The target is an SRPBCC family protein from Cyanobacteriota.

Target sequence: MMLPTLKLNQRLISSSLVCSSLAIVTPALAATANYPEARTASQRPVFRSESATIAVQPFHIAQAGVSVTGSEGNFTGQVLVRTSVQTAWSVLTDYNRFSSFIPSIAESRVLQSDGNRKVFEQVNVIRVFPFTRRSRVVLSSVESYPQQIAFSLVEGDIESLQGVWRIQPRGDNQVLITHQVAIDPGSSPMRGLFFNIYKSTLASTLAALKQEMERRSS

Starting minibinder: MEEQETFKLTKEDLEWLMDKLSRLFRAYANGEEPESEDIEYDEMTPEVIAKARALYKSVEKAYNELINQ

Co-folded model of the target and the binder:
Amino acid sequence: MMLPTLKLNQRLISSSLVCSSLAIVTPALAATANYPEARTASQRPVFRSESATIAVQPFHIAQAGVSVTGSEGNFTGQVLVRTSVQTAWSVLTDYNRFSSFIPSIAESRVLQSDGNRKVFEQVNVIRVFPFTRRSRVVLSSVESYPQQIAFSLVEGDIESLQGVWRIQPRGDNQVLITHQVAIDPGSSPMRGLFFNIYKSTLASTLAALKQEMERRSS
Amino acid sequence: MEEQETFKLTKEDLEWLMDKLSRLFRAYANGEEPESEDIEYDEMTPEVIAKARALYKSVEKAYNELINQ
């Protein structure tokens, strides 16, 4: 009998792990506040809850020392990786191969490359049992070798996306990888669900990146 | 081993989930494929449907608690 439940076992290839969206990479800027406005919260106190908490079964594995914080489309993820800056850089800029080591990315391909600027297309798979949704984005990146990749949305199925990857040496053949992102999926009856899935998928993506960096470093 | 996360969902999220799960149950009962405009569904085995019904009950309970406060 086939269960569509995530298996937390390890072969990234075999575990039907599929994840989302993201995101990976690149470009530009520090647009810090990309929230839709929060007008209602400031005008009068509301004492009743506007949301409820539900347990779900994610379709991806976590996590090995990954930290993701944030809410409402502004997330920071970090992971410490036993690798060199050069290896981390090579993995984070390996756009054409993201689909081979990042489970949530079904397709990824460079469309333009001009010095330190890249434009690349990604097809992401977003899973919440028992559903799957595919999403296409085109991102641009500005590479500041070897420590930073800034990225932003050129076009796609969401309203906006921008952020940065940073690689910080930590001694002893270790680097800290930091991902900061602001994402707006637009108006949607599933906006909160989107943010929950995005945060969970970012954690899985960081774990997958760590695994690939460590694989290349041995 | 099964792993769970918790999601904080709005009224609209819960309504969306109940609608999409109801469509899955209807398709399964009728021996049909569910509608697949912007989402795809997992294979409709008895085990998938049983787990989806458990999820629906959890979502419905949370929804009812939310709208009755």

All structures here are computed, and the effect of each replacement is inferred from the modelled interface rather than measured.

## Step 1: W16L and K20F

In the binder's first helix, W16 rests against target F131, M190 and L193, and K20 also touches F131. Predicted binding is greatly reduced, so the starting design remains the parent. No reliable complex emerges. Leucine may be too small to cover the tryptophan's hydrophobic patch, though K20F could also be responsible.

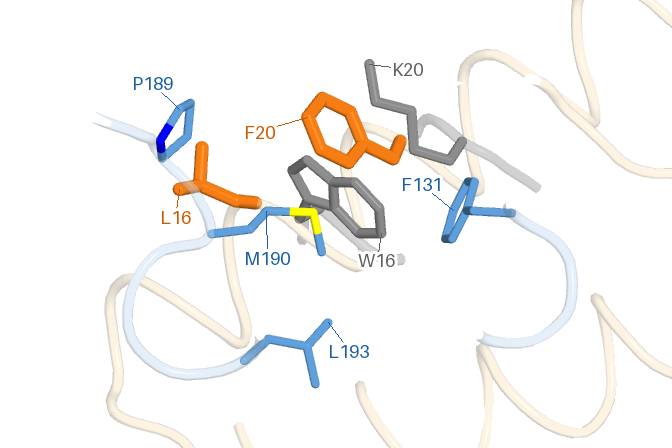
W16L and K20F near target F131, P189, M190 and L193, with old side chains gray, new ones orange and target residues blue. Only one of the repeated predictions is pictured each time, with dashes for its possible hydrogen bonds; the description keeps to bonds found in a majority of the models.

## Step 2: E5L and L21F

On the binder's strand, E5 pairs its backbone with target V56, touches P58 and hydrogen-bonds to S200. L21, in the first helix, meets target P130 and F131. This pair comes out behind in the prediction. F21 keeps both partners, but the binder shifts and L5 only grazes target N196. Losing glutamate's hydrogen bond may loosen the strand.

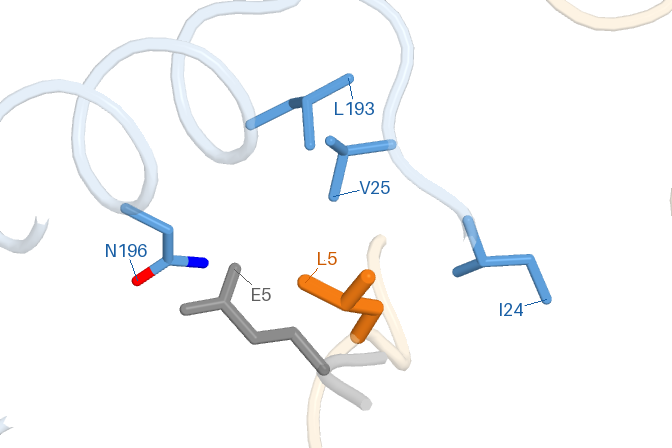
E5L near target I24, V25, L193 and N196, with the parent overlaid on the new pose.

## Step 3: L21P and Q69D

L21 contacts target P130 and F131, while the binder's terminal Q69 lies against target R48 and hydrogen-bonds to the S49 backbone. Predicted affinity is far lower. The binder cannot be placed confidently, and proline disrupting the first helix is a plausible cause.

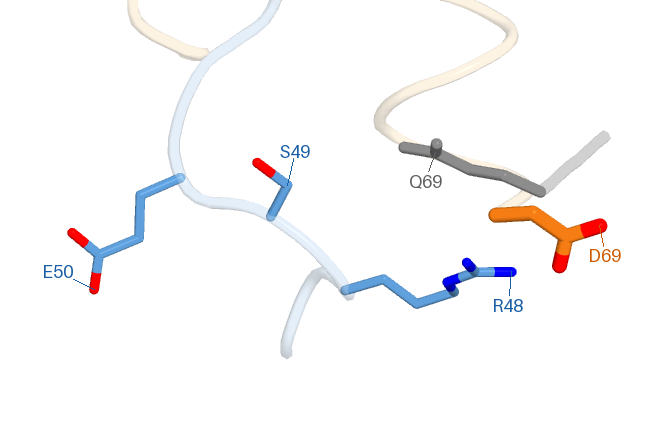
Q69D beside target R48, S49 and E50.

## Step 4: F7M and A52S

Strand residue F7 pairs with the target I54 backbone and sits among V56, L193, N196 and I197. A52, in the binder's second helix, skims target F129 and P130. The pair is predicted to be harmless, with no gain, so the parent stays. Despite a shift in pose, M7 keeps every partner except target I197, suggesting that a flexible hydrophobic chain can stand in for the ring.

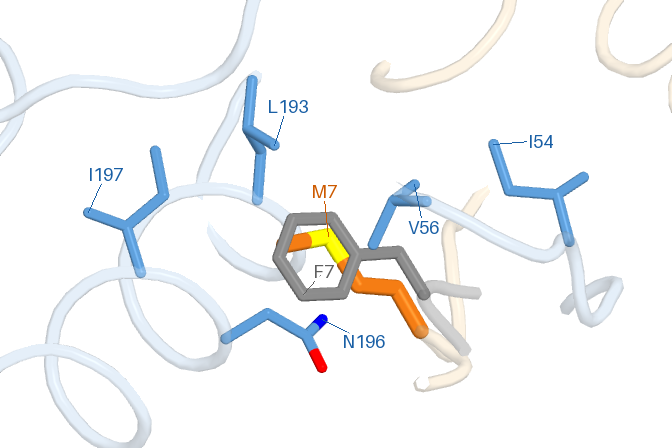
F7M among target I54, V56, L193, N196 and I197.

## Step 5: Q4M and T10S

These loop residues flank the binder's strand. Q4 lightly touches target A55, V56 and P58, and T10 brushes target E50 and S51. The variant is predicted to bind more tightly and becomes the parent. M4 settles against target A55, V56 and Q57, S10 stays peripheral, and binder D42 gains a salt bridge to target R127. Methionine's added packing is a likely contributor, although it is not tested alone.

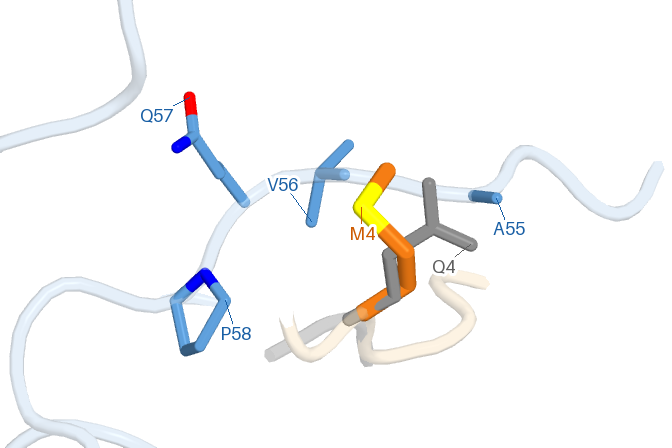
Q4M beside target A55, V56, Q57 and P58.

## Step 6: F7M and D38S

F7 occupies its largely hydrophobic site, and binder loop residue D38 forms a salt bridge with target R133 in this parent. The combination is predicted to be very harmful. The binder shifts, M7 lacks the contacts with target V56 and I197, and S38 loses the bridge. Since F7M is tolerated in step 4, the missing charge is suspect, though the parents differ.

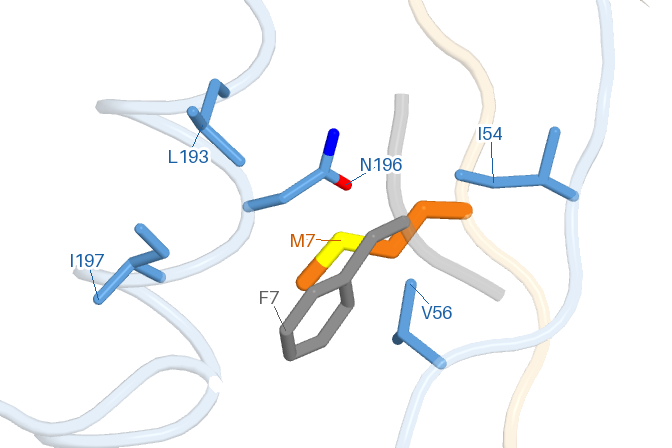
F7M with target I54, V56, L193, N196 and I197.

## Step 7: L9F and L17N

L9 on the strand pairs with the target A52 backbone and contacts I54 and L193. L17, in the first helix, touches target F131 and L193. The variant falls far behind in the prediction, without a dependable pose. Phenylalanine may crowd the site, while asparagine puts a polar group among hydrophobic neighbours.

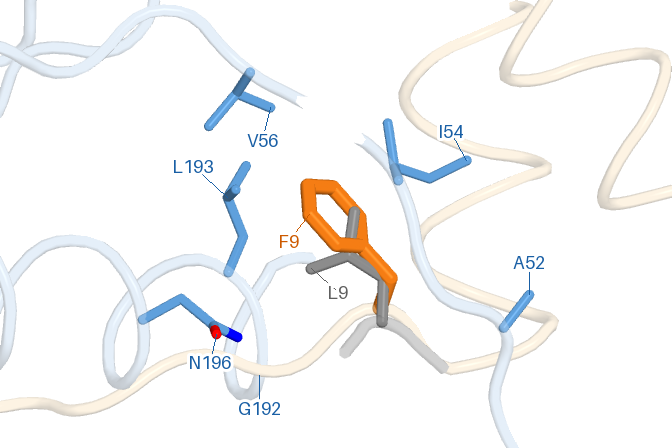
L9F overlaid on the parent's pose, near target A52, I54, V56 and L193.

## Step 8: D38Y and A62Q

D38 pairs with the charge of target R133, and the binder's second-helix A62 lies against target I54. Predicted binding drops sharply. No trustworthy pose is available, but tyrosine cannot keep the salt bridge and glutamine may not fit in alanine's space.

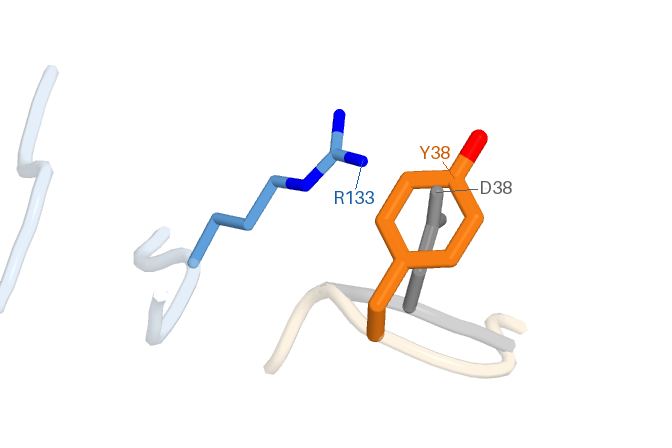
D38Y overlaid on the parent's pose, beside target R133.

## Step 9: R23I and D42E

R23, in the first helix, has no consistent target contact. Loop residue D42 makes a salt bridge to target R127 and a backbone hydrogen bond to P130. Predicted affinity is higher, and both replacements join the parent. E42 keeps those interactions and adds packing against target F129, while I23 remains uninvolved. Glutamate's extra reach may explain the gain, though I23 could act indirectly.

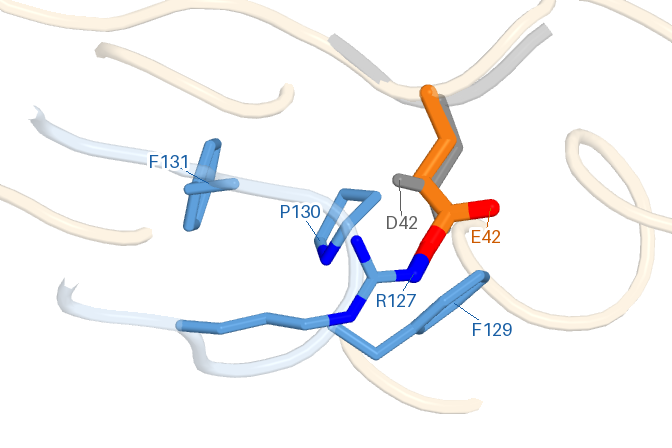
D42E with target R127, F129, P130 and F131.

## Step 10: D13E and I39F

From the first helix, D13 hydrogen-bonds to the backbone of target G192 and L193. Loop residue I39 touches target F131. Predicted binding is essentially unchanged, and the parent is kept. E13 also reaches target M190 and R191, and F39 stays on target F131. However, binder L14 and L17 lose target I54 and L193 respectively, perhaps cancelling any benefit.

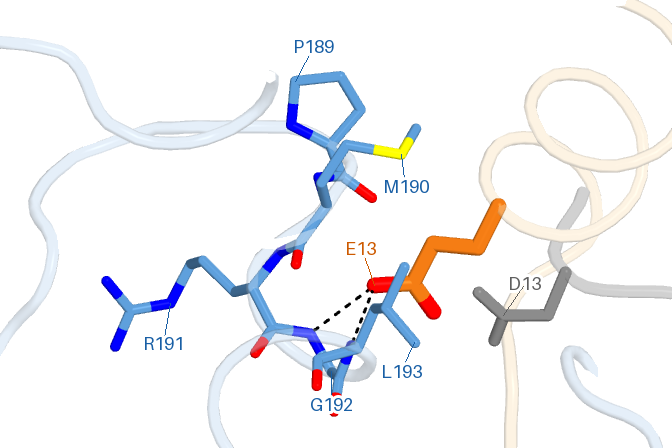
D13E beside target P189, M190, R191, G192 and L193.

## Step 11: E5Y and V59M

E5 engages target V56, P58 and S200, while V59 in the second helix just reaches target I54. The variant is predicted to bind much more weakly. M59 now packs against that isoleucine, but the binder shifts, Y5 lacks the bond to target S200, and D13 loses its bonds to the target backbone. The added packing apparently cannot make up for these polar contacts.

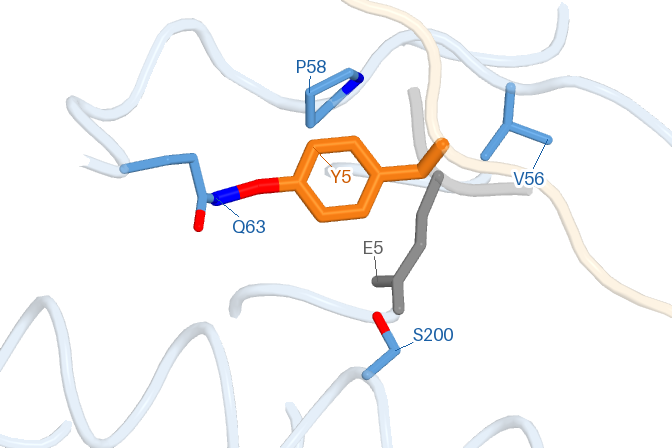
E5Y near target V56, P58, Q63 and S200, with the parent overlaid on the new pose.

## Step 12: W16F and V48T

W16 spans target F131, P189, M190 and L193, and V48 in the second helix touches target F129. The pair is predicted to be harmful. F16 no longer reaches target F131, while T48 keeps its contact. As in step 1, a smaller residue probably covers the patch less well, and threonine's polarity may add a cost.

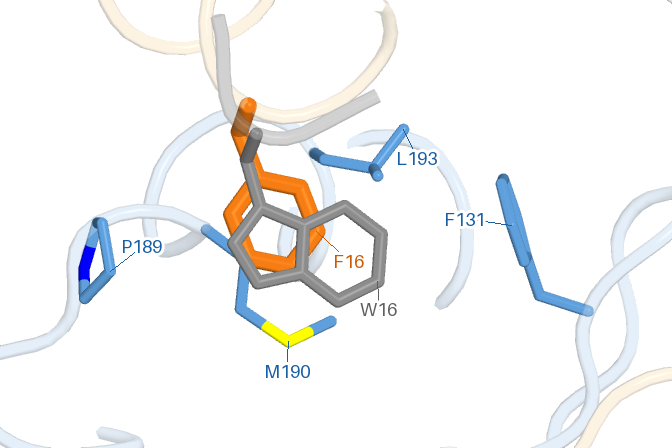
W16F among target F131, P189, M190 and L193.

## Step 13: L14V and I39L

L14, in the first helix, leans on target I54, and I39 on target F131. Predicted affinity falls steeply. L39 adds a contact with target R133, but V14 has no steady partner, and the shifted binder loses contacts through D13, L17 and K51. Valine may be too short here, and it favors helices less than leucine does.

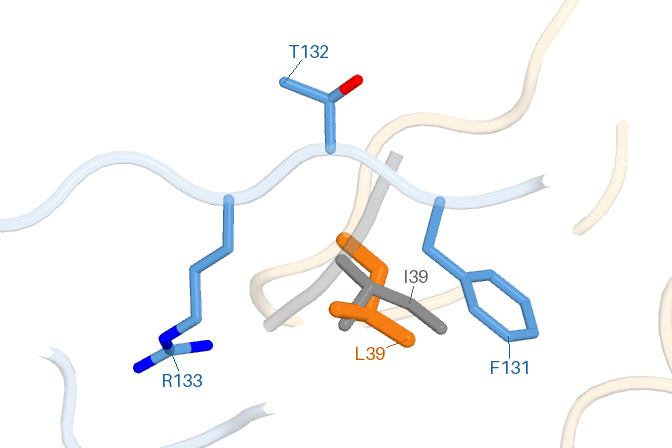
I39L near target F131, T132 and R133, with the parent overlaid on the new pose.

## Step 14: L21F and L66F

L21 sits against target P130 and F131, and L66, late in the second helix, lies along target S49, E50 and S51. This variant comes out far behind in the prediction. F21 retains its contacts, but F66 disengages and the strand loses some packing as the binder moves. Either ring may be too bulky for the original fit.

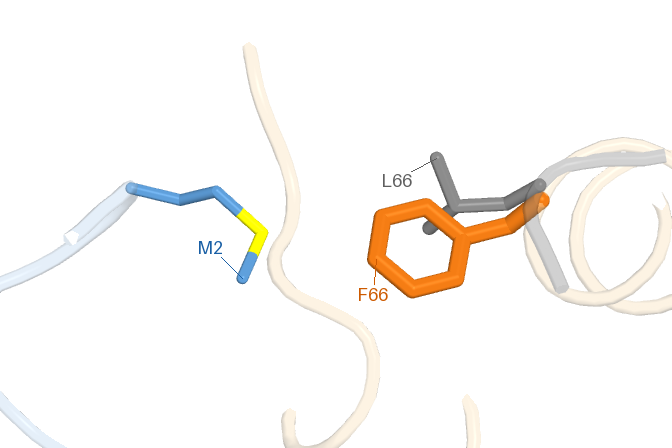
L66F and target M2, with the parent overlaid on the new pose.

## Step 15: E3N and V59A

E3, near the binder's N-terminus, grazes target V56, Q57, H60 and A62, and V59 brushes target I54. Predicted binding is reduced. Both new residues remain marginal, while binder L17, K51 and L66 lose contacts elsewhere. The local contacts do not explain this result.

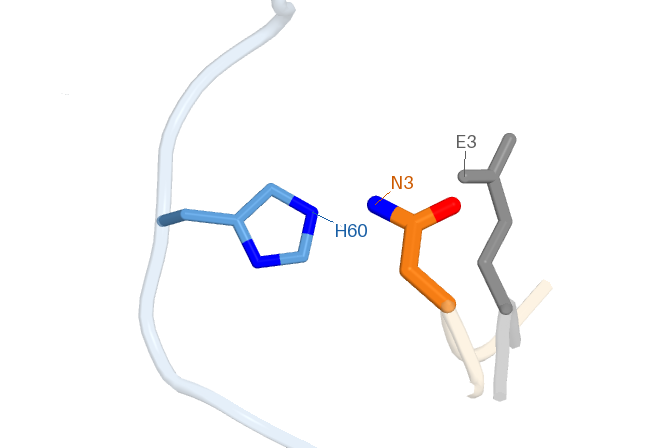
E3N near target H60, with the parent overlaid on the new pose.

## Step 16: L17N and I39V

Both original residues touch target F131, and L17 also reaches target L193. The replacements are predicted to be strongly harmful, leaving no reliable pose. L17N is shared with step 7, which suggests, without isolating it, that this position needs a hydrophobic side chain.

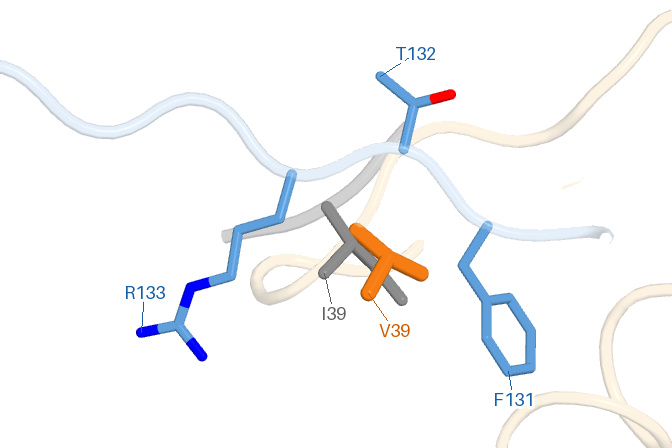
I39V beside target F131, T132 and R133.

## Step 17: F7K and E40Q

F7 lies among target V56, L193, N196 and I197, and loop residue E40 pairs its backbone with target T132. Much weaker binding is predicted. Both positions keep their backbone bonds, but K7 packs only against target V56, and several first-helix contacts disappear. A charge probably suits this hydrophobic site poorly.

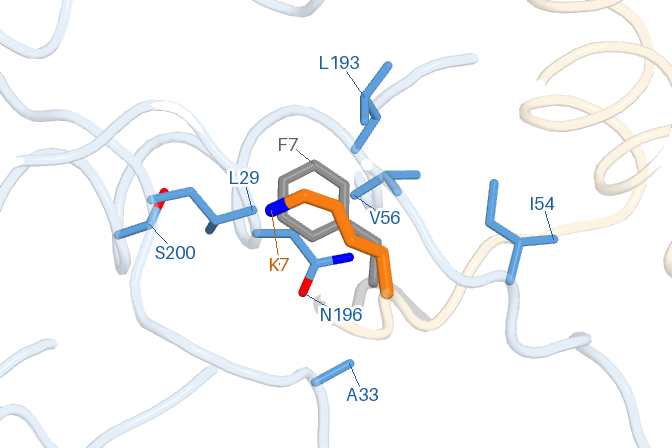
F7K near target I54, V56, L193 and N196, with the parent overlaid on the new pose.

## Step 18: E40R and L66F

E40 bonds to the target T132 backbone, and L66 rests on target S49, E50 and S51. Predicted affinity is much lower. R40 keeps the bond, but F66 slides toward target A52, and binder E5, K8 and D13 lose contacts. As in step 14, the ring may displace the binder, and arginine near target R133 could add repulsion.

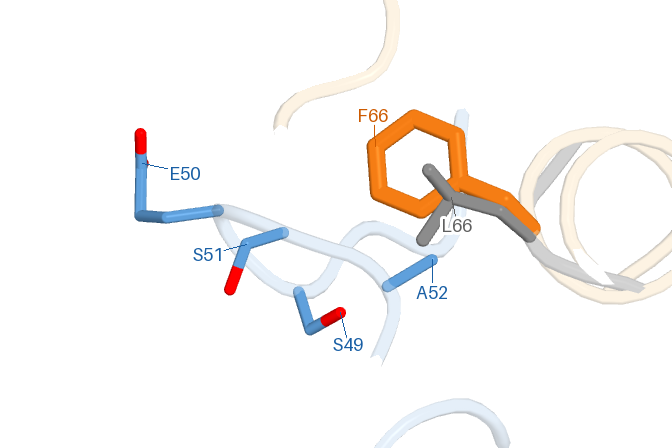
L66F near target S49, E50, S51 and A52, with the parent overlaid on the new pose.

## The final design and its interface

The best design comes from step 9. It carries Q4M, T10S, R23I and D42E, has a confidently modelled interface, and is predicted to bind much more tightly than the start.

Final sequence: MEEMETFKLSKEDLEWLMDKLSILFRAYANGEEPESEDIEYEEMTPEVIAKARALYKSVEKAYNELINQ

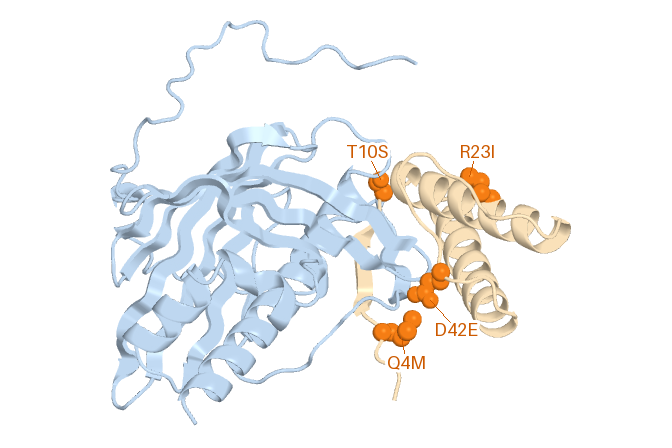
The final complex, with the target pale blue, the binder pale orange and side chains that differ from the start as orange spheres.

The predictions favor a binder strand whose E5, F7 and L9 pair with the backbone of target V56, I54 and A52, with methionine at position 4 extending the packing. They also favor hydrophobic cover: binder F7, L9 and L14 around target I54 and L193, a large W16 and a nonpolar L17 between target L193 and F131, and L21 against target P130. The preferred polar anchors are acidic, with binder E5 reaching target S200, aspartate or glutamate at 13 meeting the target backbone at G192 and L193, and E42 pairing with target R127.

Because the replacements come in pairs, individual blame is uncertain. Still, the predictions argue against charge at binder position 7, polarity at 17, smaller residues at 14 or 16, proline at 21, phenylalanine at 21 or 66, and removal of the acids at 5 or 38.